The target is the type II toxin-antitoxin system HicB family antitoxin from bacteria.

Target sequence: MSDYVVVFERAEDGGWGAYLPDLPGVVALGTSQDEVSDRIREAVDAYAKEMTEIGQPLPKPIATTGTIQAA

Starting nanobody binder, numbered sequentially along the chain: QVQLVESGGGLVQAGGSLRLACIASGRTSSIKATAWFRQAPGKEREFVAAIVSLGGRTYYGESVKGRFTISRDNAKNTVYLQMNRLKPEDTAVYFCAALSTSSPNVLSRRSYDFWGQGTQVTVSS

The two are predicted to dock like this:
Amino acid sequence: MSDYVVVFERAEDGGWGAYLPDLPGVVALGTSQDEVSDRIREAVDAYAKEMTEIGQPLPKPIATTGTIQAA
Amino acid sequence: QVQLVESGGGLVQAGGSLRLACIASGRTSSIKATAWFRQAPGKEREFVAAIVSLGGRTYYGESVKGRFTISRDNAKNTVYLQMNRLKPEDTAVYFCAALSTSSPNVLSRRSYDFWGQGTQVTVSS
Repeated sequence: MSDYVVVFERAEDGGWGAYLPDLPGVVALGTSQDEVSDRIREAVDAYAKEMTEIGQPLPKPIATTGTIQAA
Repeated sequence: QVQLVESGGGLVQAGGSLRLACIASGRTSSIKATAWFRQAPGKEREFVAAIVSLGGRTYYGESVKGRFTISRDNAKNTVYLQMNRLKPEDTAVYFCAALSTSSPNVLSRRSYDFWGQGTQVTVSS
């Protein structure tokens, strides 16, 4: 089981997006963070199925999260 | 329904630059990402670059990273590909593509629903 970091971001038009540092190109778009959370899971599942079909392993997750307060 | 028209291709010497444009028309508000792919004779279509509509995130193929820049002008419904330090290996037909699904893999050509007819880029030595 691999846990990938997901980054959620607010879009210019008030919508939401998500991406994964360790799965380049896998994204999700939606109108709320909850909707995007569901959609990014769908995108990862679809990516995993595609990788299985072509016989490629999933990338190992190497990203972690942290916070830094700016002065 | 989305239609894409490419322009800006041509003949250029190695080391030179070209700027491609992809103009979208139709239901352009449904576009979630726009990408460039290229196809050299006898080869499969290769991912070049993509820009996601939300947040403006960009992605590049390894062979073009640092040399090509994708950008978007929302007012003109146009996506540009600035190609610098061109090499003979960049010779190909360049296709603009757009996708409207909300959870795609923007690197995969199978995610793209709409395609332009392509523009030829030829880089001479």

All structures and binding outcomes here are computed predictions, and none has been measured.

Problem: Step 1 makes two mutations in the binder's CDR3, S102->G and L107->M. S102 forms a backbone hydrogen bond with target L29 and rests against R39, while L107 lies on target P24 and G25. Would the pair leave predicted binding unaffected?

Solution: Yes, essentially, so the starting design remains the current lead. G102 has no consistent target contact, and M107 covers P24 and G25 as leucine did. Methionine seems a reasonable hydrophobic substitute, though the two mutations could mask each other's effects.

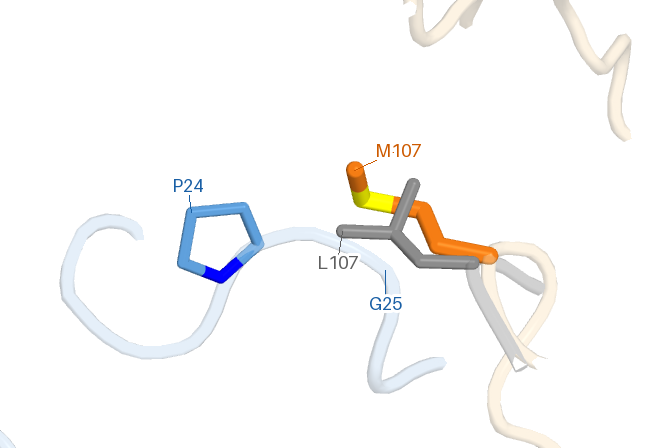
Binder L107->M beside target P24 and G25, with the old side chain gray, the new one orange and target residues blue. Dashes in these pictures mark polar contacts in a single prediction; some don't hold up in repeat predictions, and the text doesn't count them.

Problem: Step 2 is R57->S in CDR2. The arginine lies against target Y19 and hydrogen-bonds to it. What's the binding verdict?

Solution: Unfavorable: predicted binding is far weaker. The binder no longer settles into a reliable position. Serine is probably too short to reach the tyrosine ring as arginine does.

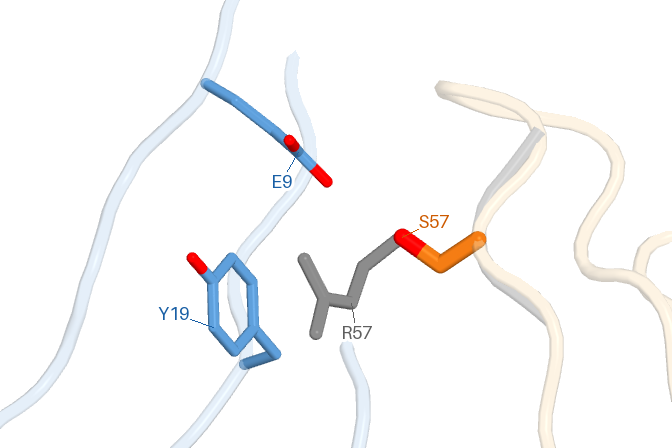
Binder R57->S laid onto the earlier design's pose, with target E9 and Y19.

Problem: Step 3 is V106->Q in CDR3. The valine sits against target G25, and their backbones share a hydrogen bond. Is this an upgrade over the current lead?

Solution: No, it's a large predicted downgrade, with no dependable model of the complex. Glutamine has the same backbone groups, so the likely trouble is a longer, polar side chain where the chains run close together.

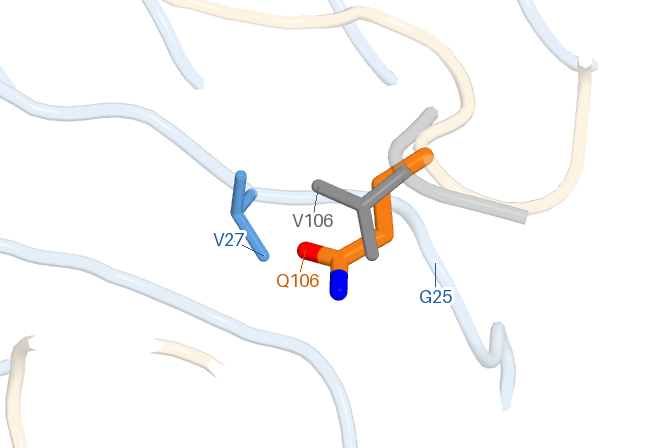
Binder V106->Q near target G25 and V27.

Problem: Step 4 is S103->Y in CDR3, where the serine nestles against R39 and A43 of a target helix. Does it reduce predicted binding?

Solution: Yes, it does, and the binder's placement becomes uncertain. The space beside the helix may accommodate serine but not an aromatic ring.

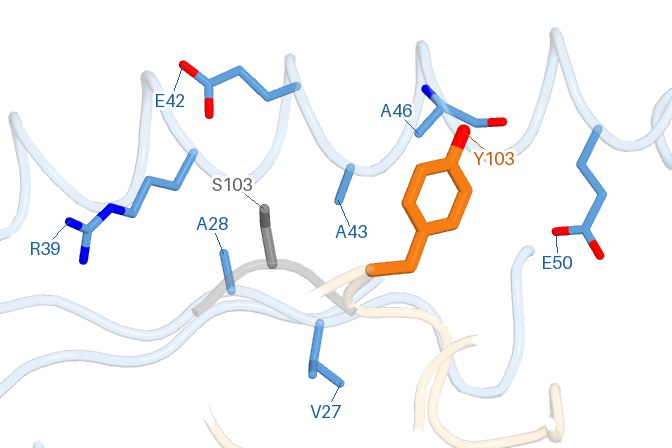
Binder S103->Y laid onto the earlier design's pose, near target R39, E42 and A43.

Problem: Step 5 introduces V106->I, enlarging the binder side chain that rests on target G25. What happens to predicted binding?

Solution: It decreases sharply, and no convincing bound arrangement emerges. Isoleucine keeps valine's branching and hydrophobicity while adding just one carbon. Since glutamine also fares badly, limited room is a better explanation than polarity alone.

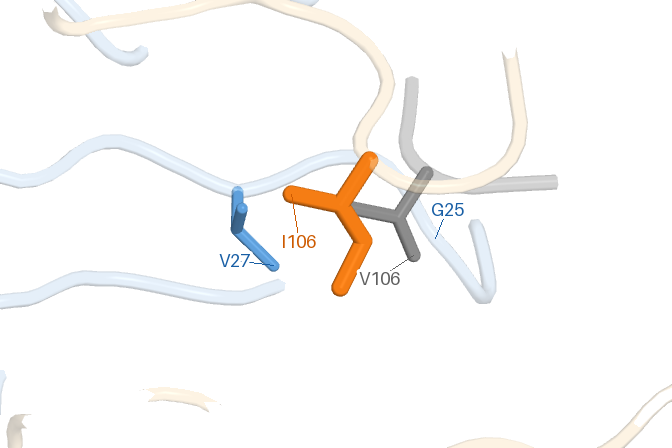
Binder V106->I near target G25 and V27.

Problem: Step 6 is L54->Y in CDR2, where the leucine touches A11 and L29 on the target's strands. Keep, cut or indifferent?

Solution: Keep; predicted binding improves, and this becomes the current lead. Y54 stays against L29, and elsewhere binder R110 gains a salt bridge with target E50. The broad ring may seat the binder more favorably, though the local contacts alone don't explain the gain.

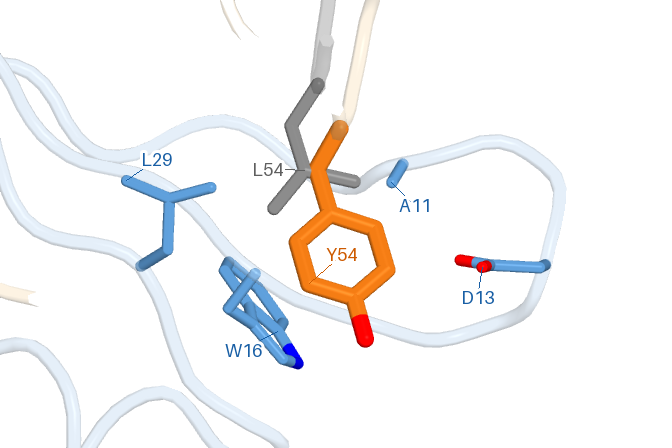
Binder L54->Y among target A11, D13, W16 and L29.

Problem: Step 7 combines Y54->I and R57->N in CDR2. In the current lead, Y54 touches target L29, while R57 lies on Y19 and forms a salt bridge with E9. Is it true that predicted binding would be unaffected?

Solution: No, it would drop steeply, leaving no trustworthy docked structure. Asparagine lacks the charge and reach to pair with E9, a plausible cause, but losing the ring at 54 may also contribute.

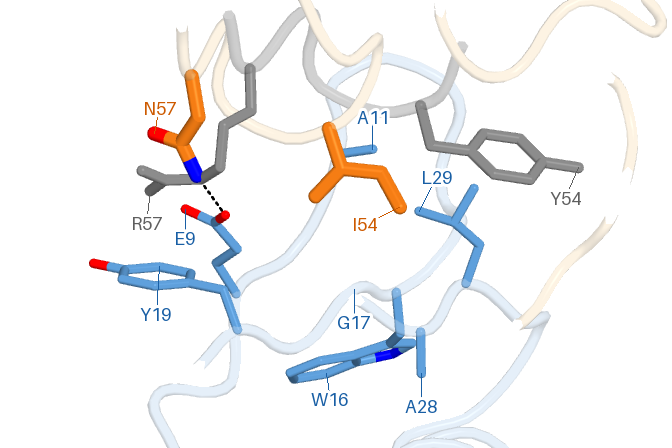
Binder Y54->I and R57->N near target E9, Y19 and L29.

Problem: Step 8 is K32->F in CDR1, where the lysine only grazes target L29. What's the binding verdict?

Solution: Unfavorable: much weaker predicted binding, with the binder's position unresolved. So light a contact doesn't account for so large a loss. A rigid ring might crowd the neighboring loops, or the positive charge might matter against this acidic target.

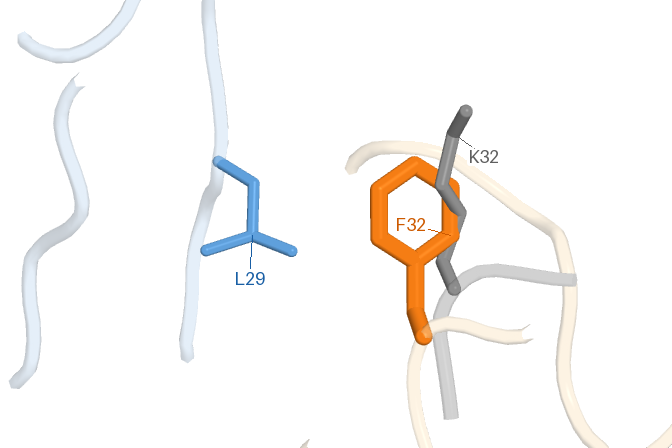
Binder K32->F beside target L29.

Problem: Step 9 is S108->E in CDR3. The serine hydrogen-bonds to E50 on the target's helix. Is this an upgrade over the current lead?

Solution: No, it's a predicted downgrade. E108 puts a negative charge near E50, probably replacing attraction with repulsion. Binder S102 gains a hydrogen bond to target R39, but S103 leaves R39 and A43, and N105 leaves V26, suggesting that the loop shifts.

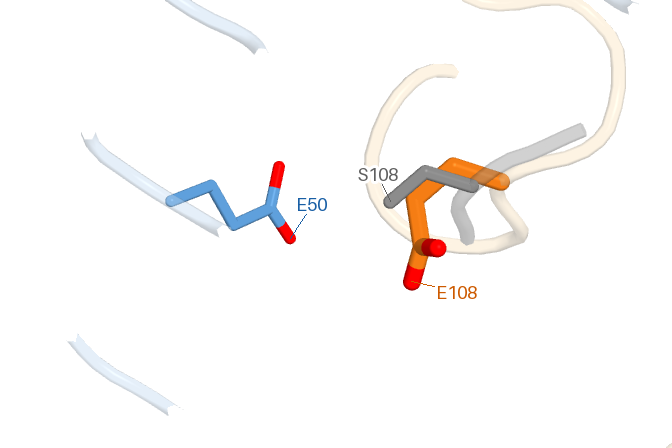
Binder S108->E beside target E50.

Problem: Step 10 is R57->Q, replacing the binder arginine that pairs with target E9 and lies on Y19. Does it reduce predicted binding?

Solution: Yes, greatly, and the complex cannot be modelled with confidence. Glutamine is fairly long and can hydrogen-bond, but it is neutral. Together with the serine result, this suggests the position needs arginine's charge, its full reach or both.

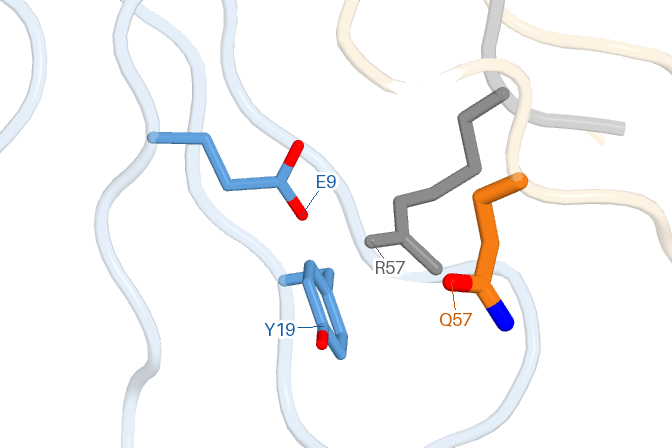
Binder R57->Q near target E9 and Y19.

Problem: Step 11 introduces Y54->S and R57->T, shortening the CDR2 residue on target L29 and the one on E9 and Y19. What happens to predicted binding?

Solution: It decreases heavily, with no well-defined binding mode. Small hydroxyl side chains probably cannot replace the packing and the salt bridge. Other substitutions of R57 are just as damaging alone, so this says little about serine at 54.

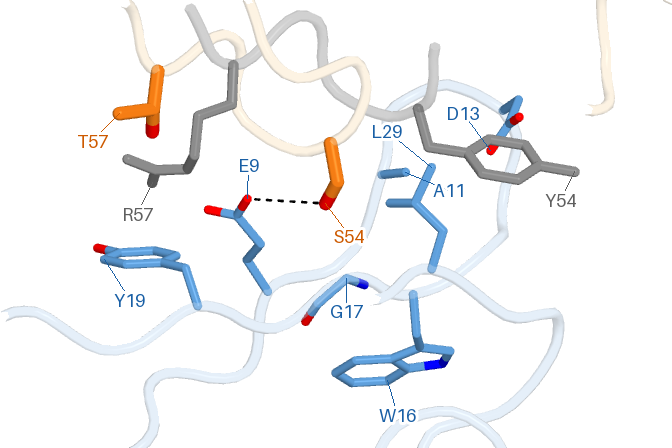
Binder Y54->S and R57->T near target E9, Y19 and L29.

Problem: Step 12 is K32->Y, at the CDR1 lysine that brushes target L29. Keep, cut or indifferent?

Solution: Cut; predicted binding worsens greatly, and the docking is unreliable. Tyrosine's hydroxyl doesn't rescue the ring. Both aromatics add bulk and remove a charge, and these results cannot separate the two explanations.

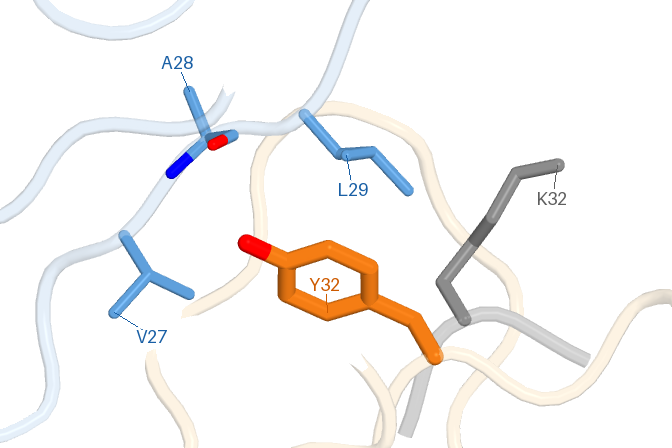
Binder K32->Y near target V27, A28 and L29.

Problem: Step 13 is Y59->F in CDR2, where the tyrosine lies over target G25 and V27. Would predicted binding be unaffected?

Solution: No, it would drop. F59 still touches both residues, but the salt bridge from binder R110 to target E50 disappears. The hydroxyl may help orient the binder, although no direct contact explains its effect.

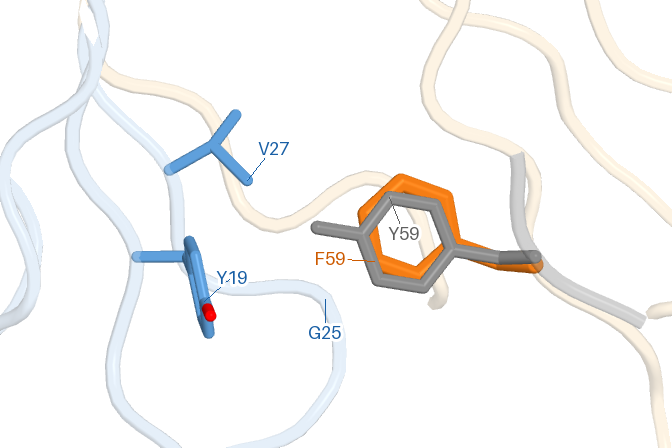
Binder Y59->F near target Y19, G25 and V27.

Problem: Step 14 pairs P104->I with N105->E in CDR3. P104 rests on target V27 and makes a backbone hydrogen bond with it, and N105 touches V26. What's the binding verdict?

Solution: Unfavorable: far weaker predicted binding, with no credible placement on the target. Isoleucine could crowd the strand, or glutamate could be repelled by nearby target E50. Either mutation might be responsible.

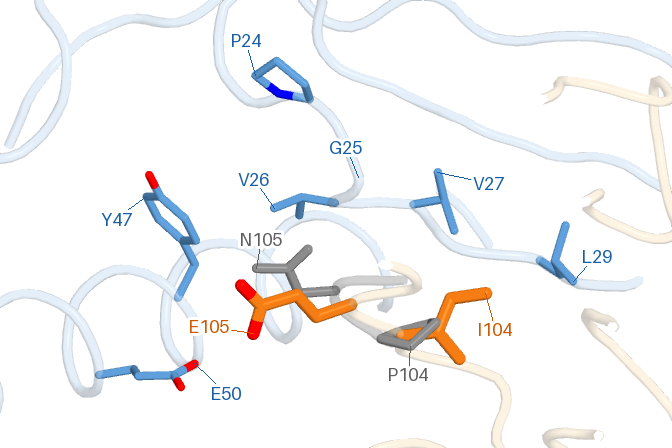
Binder P104->I and N105->E near target V26, V27, Y47 and E50.

Problem: Step 15 is Y59->L, exchanging the binder ring over target G25 and V27 for a branched side chain. Is this an upgrade over the current lead?

Solution: No, it's a severe predicted downgrade, and the bound position is uncertain. Leucine fares worse than phenylalanine, which suggests that this patch favors a flat ring, preferably with tyrosine's hydroxyl.

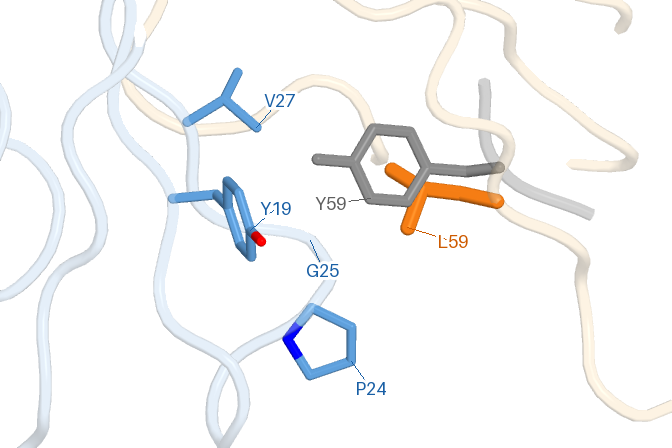
Binder Y59->L near target P24, G25 and V27.

Problem: Step 16 is P104->A alone, at the CDR3 proline that touches target V27 and hydrogen-bonds to its backbone. Does it reduce predicted binding?

Solution: No, it increases it, and A104 joins Y54 in the current lead. The backbone bond survives, while the packing against V27 is lost. A small residue without proline's constraint may let the loop align better with the target strand.

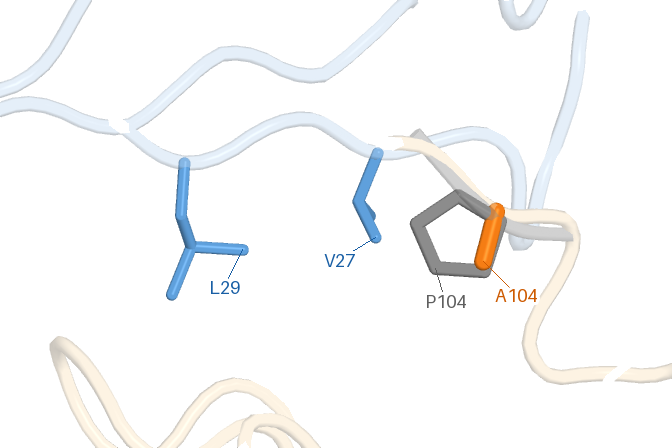
Binder P104->A near target V27 and L29.

Problem: Step 17 introduces N105->S and L107->V in CDR3. N105 sits against target V26, and L107 against P24 and G25. What happens to predicted binding?

Solution: It decreases substantially. S105 only skims G25 and V26, and V107 hardly reaches G25. Binder V52 gains contact with target V27, and S102 a hydrogen bond to R39, without offsetting the loss. Shortening both side chains probably loosens the loop's hold, though their shares are unknown.

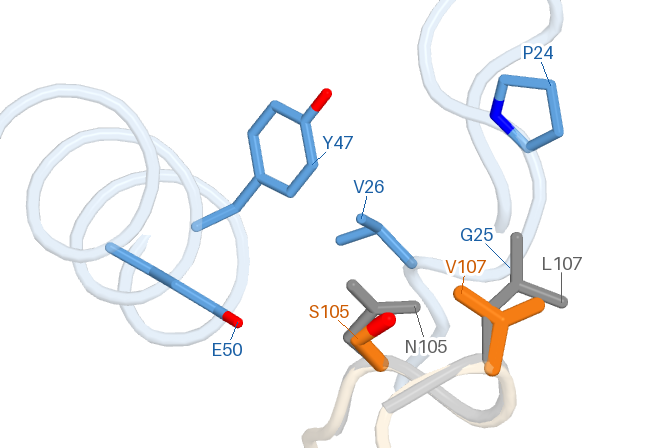
Binder N105->S and L107->V near target P24, G25 and V26.

Problem: Step 18 combines G55->L in CDR2 with L107->K in CDR3. G55 has no lasting target contact, and L107 lies on target P24 and G25. Keep, cut or indifferent?

Solution: Keep; predicted binding improves, and both mutations enter the current lead. L55 covers target E9, A11, G17 and L29, while K107 retains only G25. Binder Y54 leaves E9, A11 and G17, which it touched in the previous lead, to rest on D13 and form a backbone hydrogen bond with E12. Binder V52 also reaches target V27. Leucine plausibly fills a patch on the strands, and lysine may suit the acidic target, but neither is tested alone.

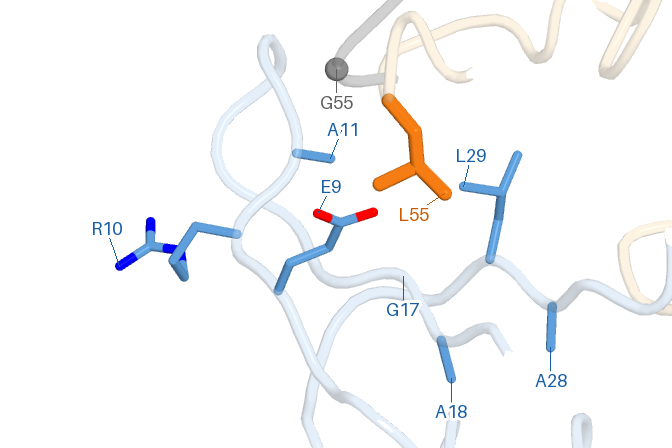
Binder G55->L among target E9, A11, G17 and L29.

The best design overall carries L54->Y, G55->L, P104->A and L107->K. It is predicted to bind far better than the start, with a confidently modelled interface.

Final sequence: QVQLVESGGGLVQAGGSLRLACIASGRTSSIKATAWFRQAPGKEREFVAAIVSYLGRTYYGESVKGRFTISRDNAKNTVYLQMNRLKPEDTAVYFCAALSTSSANVKSRRSYDFWGQGTQVTVSS

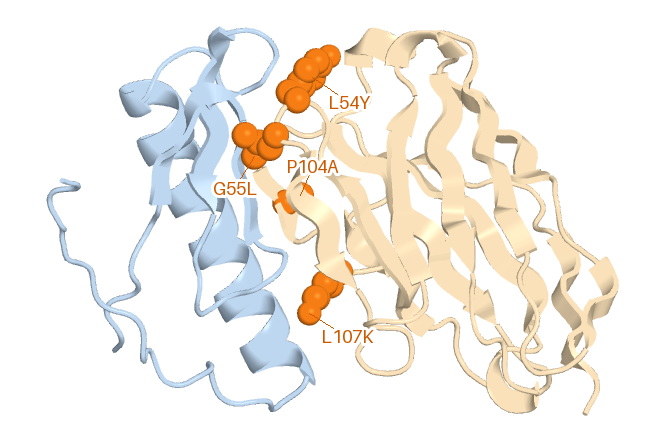
The whole final complex, with the target pale blue, the binder pale orange and side chains that differ from the start as orange spheres.

The predictions favor a CDR3 that runs closely along the target, with binder S102, A104 and V106 making backbone hydrogen bonds to target L29, V27 and G25. Compact side chains suit this stretch: serine at 103, alanine at 104 and nothing larger than valine at 106. Binder N105 and K107 rest on target V26 and G25, and shortening positions 105 and 107 together is disfavored.

In CDR2, the predictions favor tyrosine at 54, leucine at 55 (supported only together with K107) and tyrosine at 59, covering the target's strands and adjoining loops. Binder R57 pairs with target E9 and lies on Y19, and every variant lacking it is predicted to bind far more weakly.

Toward the target's acidic helix, the final model favors hydrogen-bond donors and positive charge, with binder S108 meeting E50 and R110 meeting E53. The changes to avoid are a negative charge near target E50, aromatic rings at binder 32 or 103, and the loss of the ring or hydroxyl of binder Y59.